# Binder mutations on a β-sheet face of 3-hydroxyacyl-CoA dehydrogenase

A binder for this site must cover exposed β-strands on which nonpolar side chains lie among charged ones. Burying the former excludes water favorably, while burying the latter is costly unless they find partners. The target is a 3-hydroxyacyl-CoA dehydrogenase from a Microbacteriaceae bacterium, possibly a single domain of it.

Target sequence: MEPNFKSSQGKTSKRRVNSPIESDDYFGNQWSDTGDLGDPKPVLAFLAQAIIETLAGVRDIDQSSRWLSDSVYQQLRQRSLASKRALLDKNRASMRPNLVIGKISSFSPRDGVVEGVVIVHNRDRARAVAIRLEGYNGRWRAKSVAVL

Starting binder, a 94-residue miniprotein: MSLEEEFAEALEEDDDDYPHSDFAKFVRYLTKLKKLLIRRAKSQQNGESPETILEKAEEILEELLKPKHRADPEGYDPRSFLKDIKKDVSEILA

In silico complex, binder last:
Amino acid sequence: MEPNFKSSQGKTSKRRVNSPIESDDYFGNQWSDTGDLGDPKPVLAFLAQAIIETLAGVRDIDQSSRWLSDSVYQQLRQRSLASKRALLDKNRASMRPNLVIGKISSFSPRDGVVEGVVIVHNRDRARAVAIRLEGYNGRWRAKSVAVL
Amino acid sequence: MSLEEEFAEALEEDDDDYPHSDFAKFVRYLTKLKKLLIRRAKSQQNGESPETILEKAEEILEELLKPKHRADPEGYDPRSFLKDIKKDVSEILA
């Protein structure tokens, strides 16, 4: 005879809910952006636009850095510097692309992970940006990015 | 090494966390193919003209477009990607 396990019984007695919890908090994604990761789609939209602008040489990568893993940040920084050097070699100023965010697809293969694709329109061309977001310290961070 | 073999190796190196969204995976595969095509065009490897490189890319893309690789968002045509890559590669070689 042994106390197999237990049973997670210790959680029933602590239902003393403070009044600050809104009545709808029980459904998830409700009370704390600081404790929860929040809706990934606004982050995907921002990153897709910021990344394309960074690669065109017209946006400072540091504006996005808090949303990027170190490896993604370094990759994009290198590509941005190369783009800026190429423009200087051709005596051309950076031109800000006219981007319109299109459809945003997202799929969560598991908790804390989102695989998104953002379609970004630029005049007569549609590009796709695939972004893997992972939760870290209560924030979404892009762990991997692919830009068509 | 052939473009097909190099592409297959690139896919094996990165994907260790299945399942992924089919559309996200498709976009990532196309991005890898684009990088390889640009690299080959810049290197001007012996025996590979730009036209030959692009023909091989079309064969690889056709495999990626078989039923398992359906694009998800309406309005994005995966074949337009190939047109854009061909244009980019041609500009590098000009």

All structures here are modeled, and every binding outcome is a prediction from a computed interface score, not a measurement.

The starting binder lays helix 2 across target Val117, Ile119, Ala128, Ala130, Ala146 and Leu148. The preceding loop meets target Phe107 and Glu115, and helix 4 reaches target Arg125. Each design is made from and compared with the running best, initially this starting binder.

## Helices 2 and 4 against the sheet

The binder mutations Leu30→Phe, Phe81→Val and Asp84→Arg together are predicted to weaken binding greatly. Leu30 and Phe81 originally pack against target Leu148, and Asp84 forms a salt bridge with target Arg125; the new design has no reliable placement. Reshaping the nonpolar contact and setting arginine against arginine are both plausible causes, but they cannot be separated.

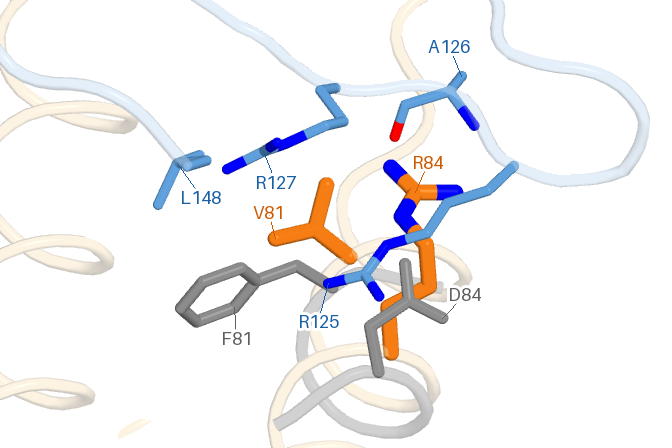
Asp84→Arg and Phe81→Val, laid onto the earlier pose near target Arg125, Arg127 and Leu148, with old side chains gray, new ones orange and target residues blue. Only one of the repeated predictions is pictured each time, with dashes for its possible hydrogen bonds; only those that persist from model to model count as bonds in the text.

Val27→Met is far inferior by the score. The binder's valine sits among target Val117, Ala128, Ala130 and Leu148, and with methionine the model finds no dependable pose. Since both residues are nonpolar, the likely problem is fitting a longer chain between helix and sheet.

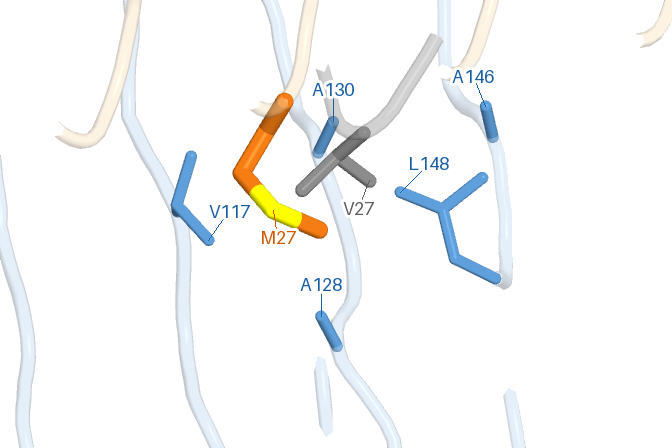
Val27→Met with target Val117, Ala128, Ala130, Ala146 and Leu148.

For Val27→Asn, Arg28→Gln and Phe81→Val combined, the predicted effect is strongly negative. The docking becomes uncertain. These mutations put an amide in the nonpolar seat of binder Val27, replace the arginine that hydrogen-bonds to target Ser144, and shrink a side chain touching target Leu148. Any of them could contribute.

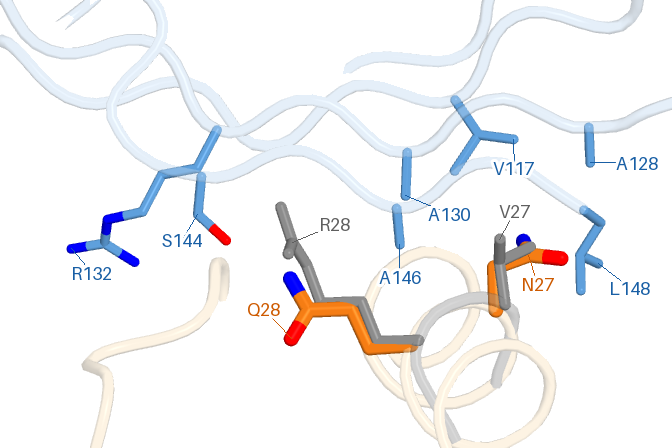
Val27→Asn and Arg28→Gln, laid onto the earlier pose near target Val117, Ala130, Ser144 and Leu148.

Thr31→Met is predicted to impair binding severely. Threonine on helix 2 rests against target Ala146, whereas the methionine design cannot be positioned with confidence. A contact made with so small a target residue may leave little room for a long side chain.

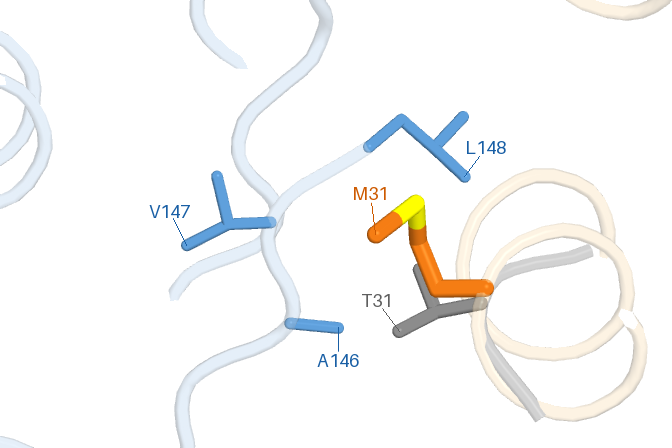
Thr31→Met, laid onto the earlier pose beside target Ala146, Val147 and Leu148.

## The loop before helix 2 and the helix face

Ser21→Glu leaves predicted binding essentially unchanged. The binder's serine touches target Phe107 and makes a backbone hydrogen bond to target Glu115; glutamate keeps no lasting contact, and binder His20 also loses its hydrogen bond to Glu115. Meanwhile binder Pro19 meets Phe107, and binder Tyr76 moves from target Ile119 to Arg127 and Leu148. These exchanges may offset one another, and the mutation is not kept.

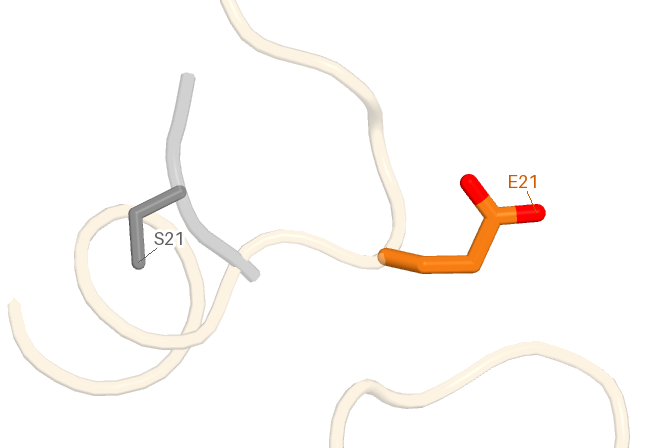
Ser21→Glu, with the old binder laid onto the new pose and no target residue near enough to draw.

A design with Asp17→Gln, Leu30→Asn and Lys35→Leu is predicted to weaken binding sharply. Binder Asp17 only grazes target Arg132, Leu30 contacts target Leu148, and Lys35 lies near the like-charged target Arg79. No credible pose remains. Making position 30 polar could outweigh any relief of repulsion, although that change is not tested alone.

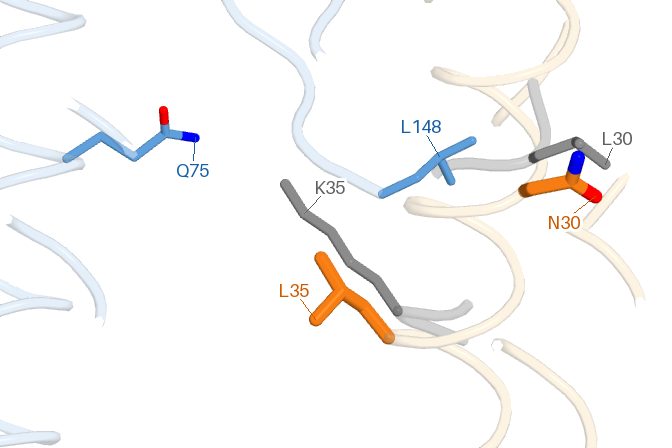
Lys35→Leu and Leu30→Asn, laid onto the earlier pose with target Gln75 and Leu148.

With Arg28→Lys, the predicted effect is large and negative. The binder's arginine lies against target Ala130 and hydrogen-bonds to target Ser144, including its backbone. Lysine retains the charge but yields no settled complex, so positive charge alone appears insufficient here.

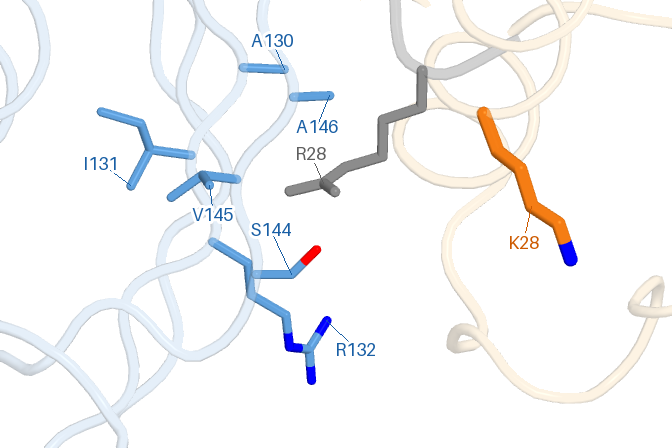
Arg28→Lys near target Ala130, Arg132, Ser144 and Ala146.

Val27→Glu is predicted to impair binding heavily. The model again fails to place the binder reliably. A carboxylate among target Val117, Ala128, Ala130 and Leu148 would give up water without gaining a partner, and glutamate is also longer than valine. The substitutions at binder position 27 are all consistent with a need for a compact, nonpolar residue.

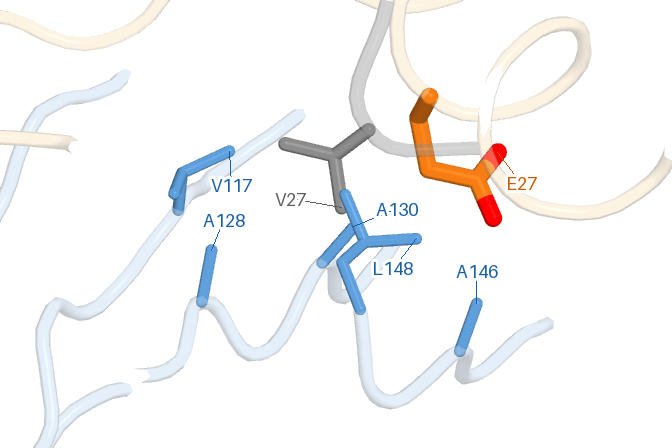
Val27→Glu among target Val117, Ala128, Ala130 and Leu148.

## The first turns of helix 2

Phe23→Met is about level with the running best by the score. The binder's phenylalanine spans target Val117 and Ile119, while methionine touches only Val117. The ring and its reach to Ile119 therefore seem dispensable, but the mutation offers no advantage and is not carried forward.

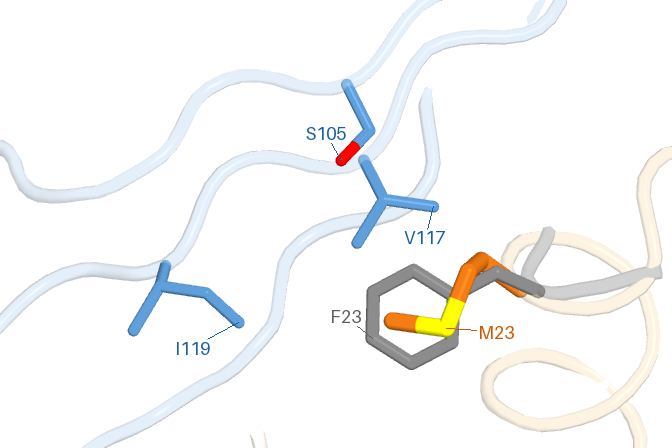
Phe23→Met with target Ser105, Val117 and Ile119.

The predicted effect of Arg28→Pro is neutral. Proline gives up the hydrogen bonds to target Ser144 and packs against target Ala146 in a shifted pose. Binder Ser21 gains a hydrogen bond to target Glu115 as His20 loses one, Phe26 reaches target Val117, and Phe23 trades target Ile119 for Ser105. Binder Thr31 leaves Ala146. The arginine's hydrogen bonds thus appear replaceable, though the contacts do not explain why proline is tolerated when lysine is not. Arg28 stays.

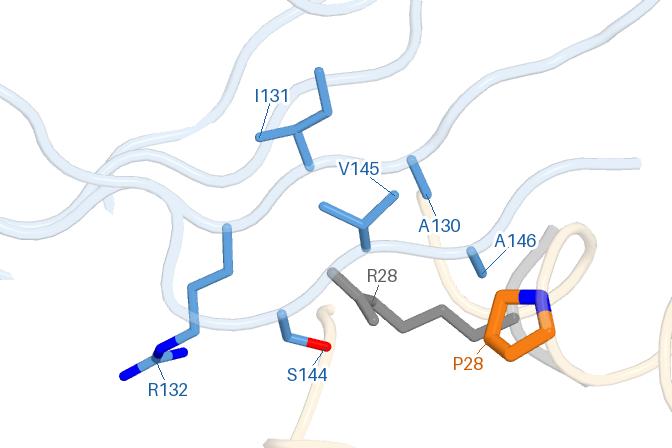
Arg28→Pro near target Ala130, Arg132, Ser144 and Ala146.

Combining Asp17→Asn, Ala24→Lys and Asp88→Thr gives a design that is much inferior by the score. Its position on the target is unresolved. Previously, binder Ala24 contacts target Glu115, Asp88 pairs with target Arg125, and Asp17 brushes target Arg132. Lysine might pair with Glu115 but would also approach Arg132, and the loss of acidic side chains offers another possible cause.

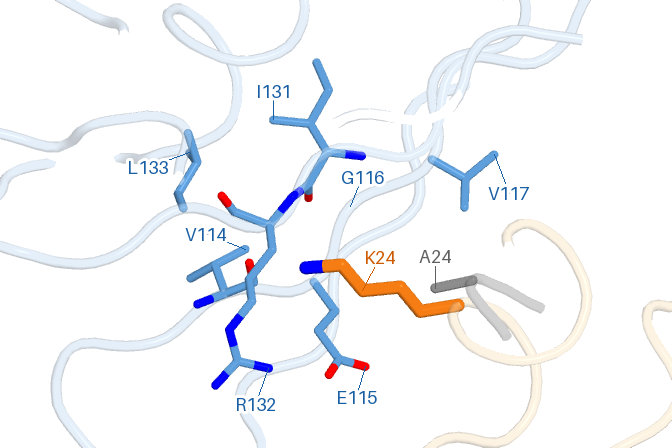
Ala24→Lys, laid onto the earlier pose near target Glu115, Val117 and Arg132.

Ala24→Phe is predicted to strengthen binding. Where the binder's alanine reaches only target Glu115, phenylalanine also packs against Val117, Ala130, Ile131 and Arg132. The ring probably fills unused space, covering nonpolar surface and the hydrocarbon portions of the charged side chains. Binder Ser21 adds a hydrogen bond to Glu115, and Arg28 loses contact with Ala130. This design becomes the running best.

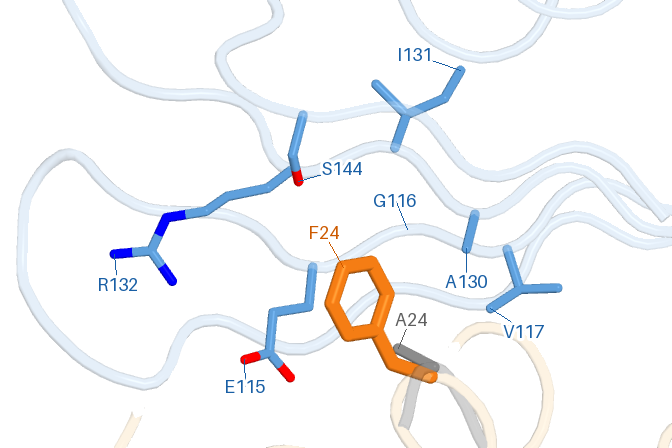
Ala24→Phe with target Glu115, Val117, Ala130, Ile131 and Arg132.

## Around Ile119, Leu148 and the basic edge of the target

Phe23→Thr, Asp72→Ala and Tyr76→Asn together are predicted to improve binding. Binder Thr23 keeps the contact with target Val117 but not Ile119, and position 72 has no persistent contact before or after. Tyr76, which in the running best touches target Ile119, Ala128 and Leu148, gives way to an asparagine touching only Ile119. Binder Phe81 now reaches Ala128, and Asp88 forms a salt bridge with target Arg125, as it does in the starting binder. Removing bulky rings may let helix 4 settle against the sheet, but no single mutation can be credited. All three are carried forward.

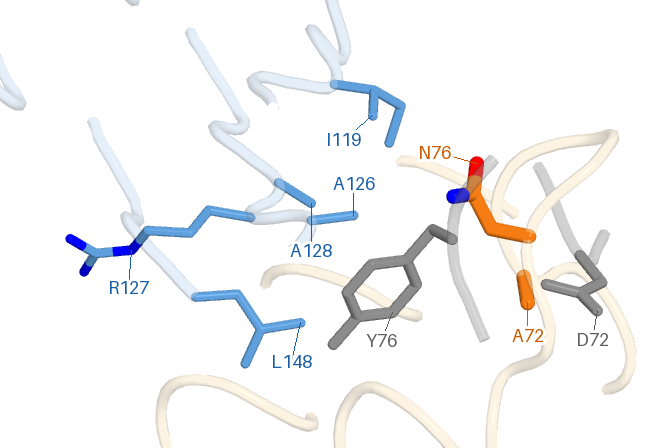
Tyr76→Asn and Asp72→Ala with target Ile119, Arg127, Ala128 and Leu148.

Asn76→Val is superior by the score. Both residues, in the binder's loop before helix 4, pack against target Ile119, so the contact partner does not change. A branched hydrocarbon probably suits isoleucine better than an amide that must shed water. Valine joins the running best.

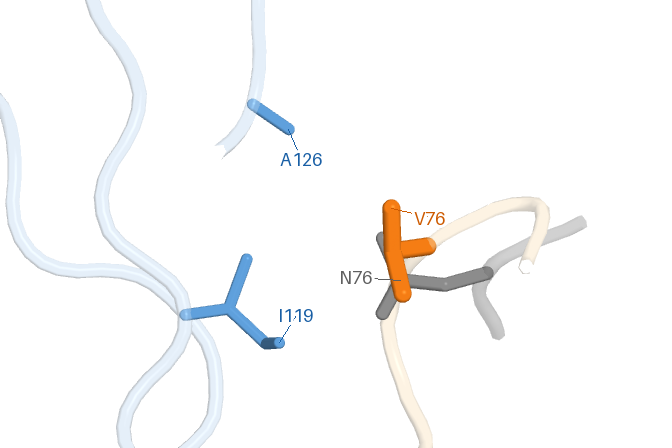
Asn76→Val beside target Ile119 and Ala126.

For Gly75→Asp, Lys87→Arg and Ala94→Gln together, the predicted effect is negative. Binder Gly75 only skims target Lys103, Ile119 and His121; aspartate packs against Lys103, while binder Glu74 loses its packing there. Unlike the lysine it replaces, binder Arg87 comes close to the positive target Arg125. Position 94 stays clear of the target, and binder Val76 gains target Ala126. Disturbing Glu74 and adding repulsion are both reasonable explanations, and the mutations are dropped.

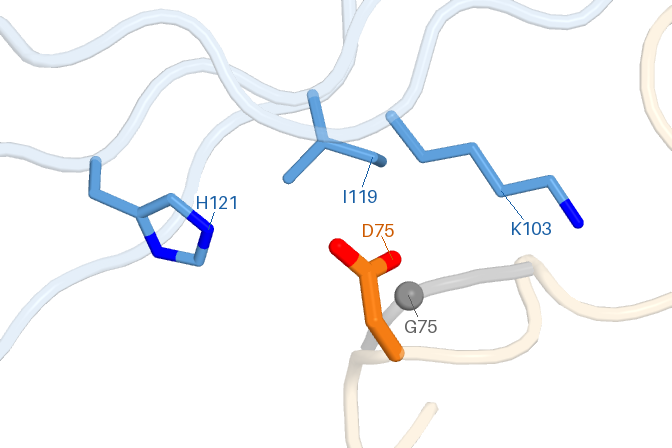
Gly75→Asp with target Lys103, Ile119 and His121.

Arg28→Ile, Leu30→Trp and Glu74→Thr are jointly predicted to weaken binding. In the running best, binder Arg28 makes only marginal contact with target Ala146, and isoleucine is similarly marginal at Ala130 and Ala146. Trp30 still meets target Leu148, but binder Val27 no longer does. Thr74 touches target Ile119 in place of the glutamate's salt bridge with target Lys103, and binder Val76 reaches target Ala126. The lost ion pair or crowding by tryptophan could account for the decline, and the running best stands.

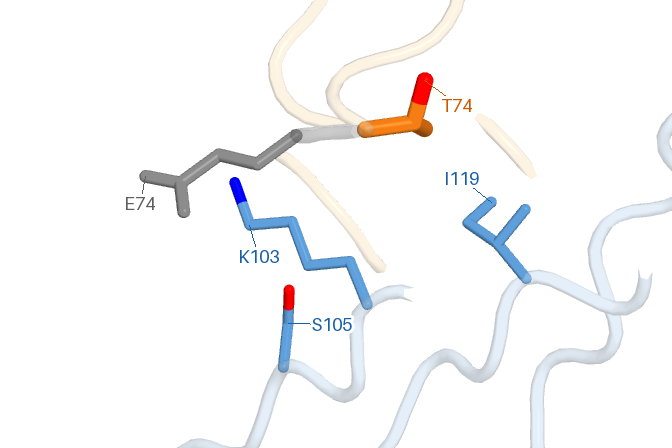
Glu74→Thr with target Lys103, Ser105 and Ile119.

Phe81→His is inferior by the score. On helix 4, phenylalanine packs against target Arg127, Ala128 and Leu148. Histidine keeps Arg127 and Leu148 but misses Ala128, and binder Val27 also loses Leu148. The smaller, more polar ring probably completes this nonpolar cluster less well, so Phe81 is retained.

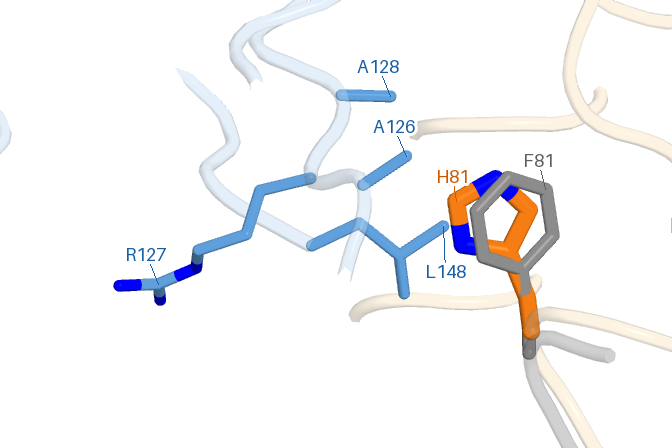
Phe81→His, with the old binder laid onto the new pose near target Arg127, Ala128 and Leu148.

## The assembled interface

The best design overall carries Phe23→Thr, Ala24→Phe, Asp72→Ala and Tyr76→Val. It is far superior to the starting binder by the score, and its interface is predicted with confidence.

Final sequence: MSLEEEFAEALEEDDDDYPHSDTFKFVRYLTKLKKLLIRRAKSQQNGESPETILEKAEEILEELLKPKHRAAPEGVDPRSFLKDIKKDVSEILA

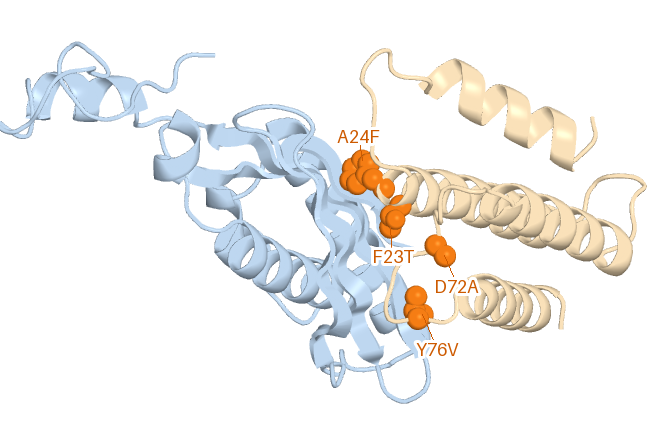
The whole final complex, with the target pale blue, the binder pale orange and side chains that differ from the start as orange spheres.

The predictions favor a nonpolar center with side chains sized to the space available. Binder position 24 benefits from an aromatic ring reaching from target Glu115 and Val117 to Ala130 and Arg132. Position 27 prefers compact valine over Val117, Ala128, Ala130 and Leu148, and position 31 prefers threonine to methionine against Ala146. Binder Leu30 and Phe81 cover target Leu148, valine at position 76 suits target Ile119, and position 23 does not need a ring.

At the rim, the favored design keeps binder Glu74 opposite target Lys103, and Asp84 and Asp88 opposite target Arg125, although these acids are changed only alongside other mutations. Binder His20 and Ser21 hydrogen-bond to target Glu115, but those bonds appear replaceable. The predictions argue against long side chains at binder positions 27 and 31, polar residues at 27 and 81, lysine at 28 and, less certainly, added positive charge near target Arg125.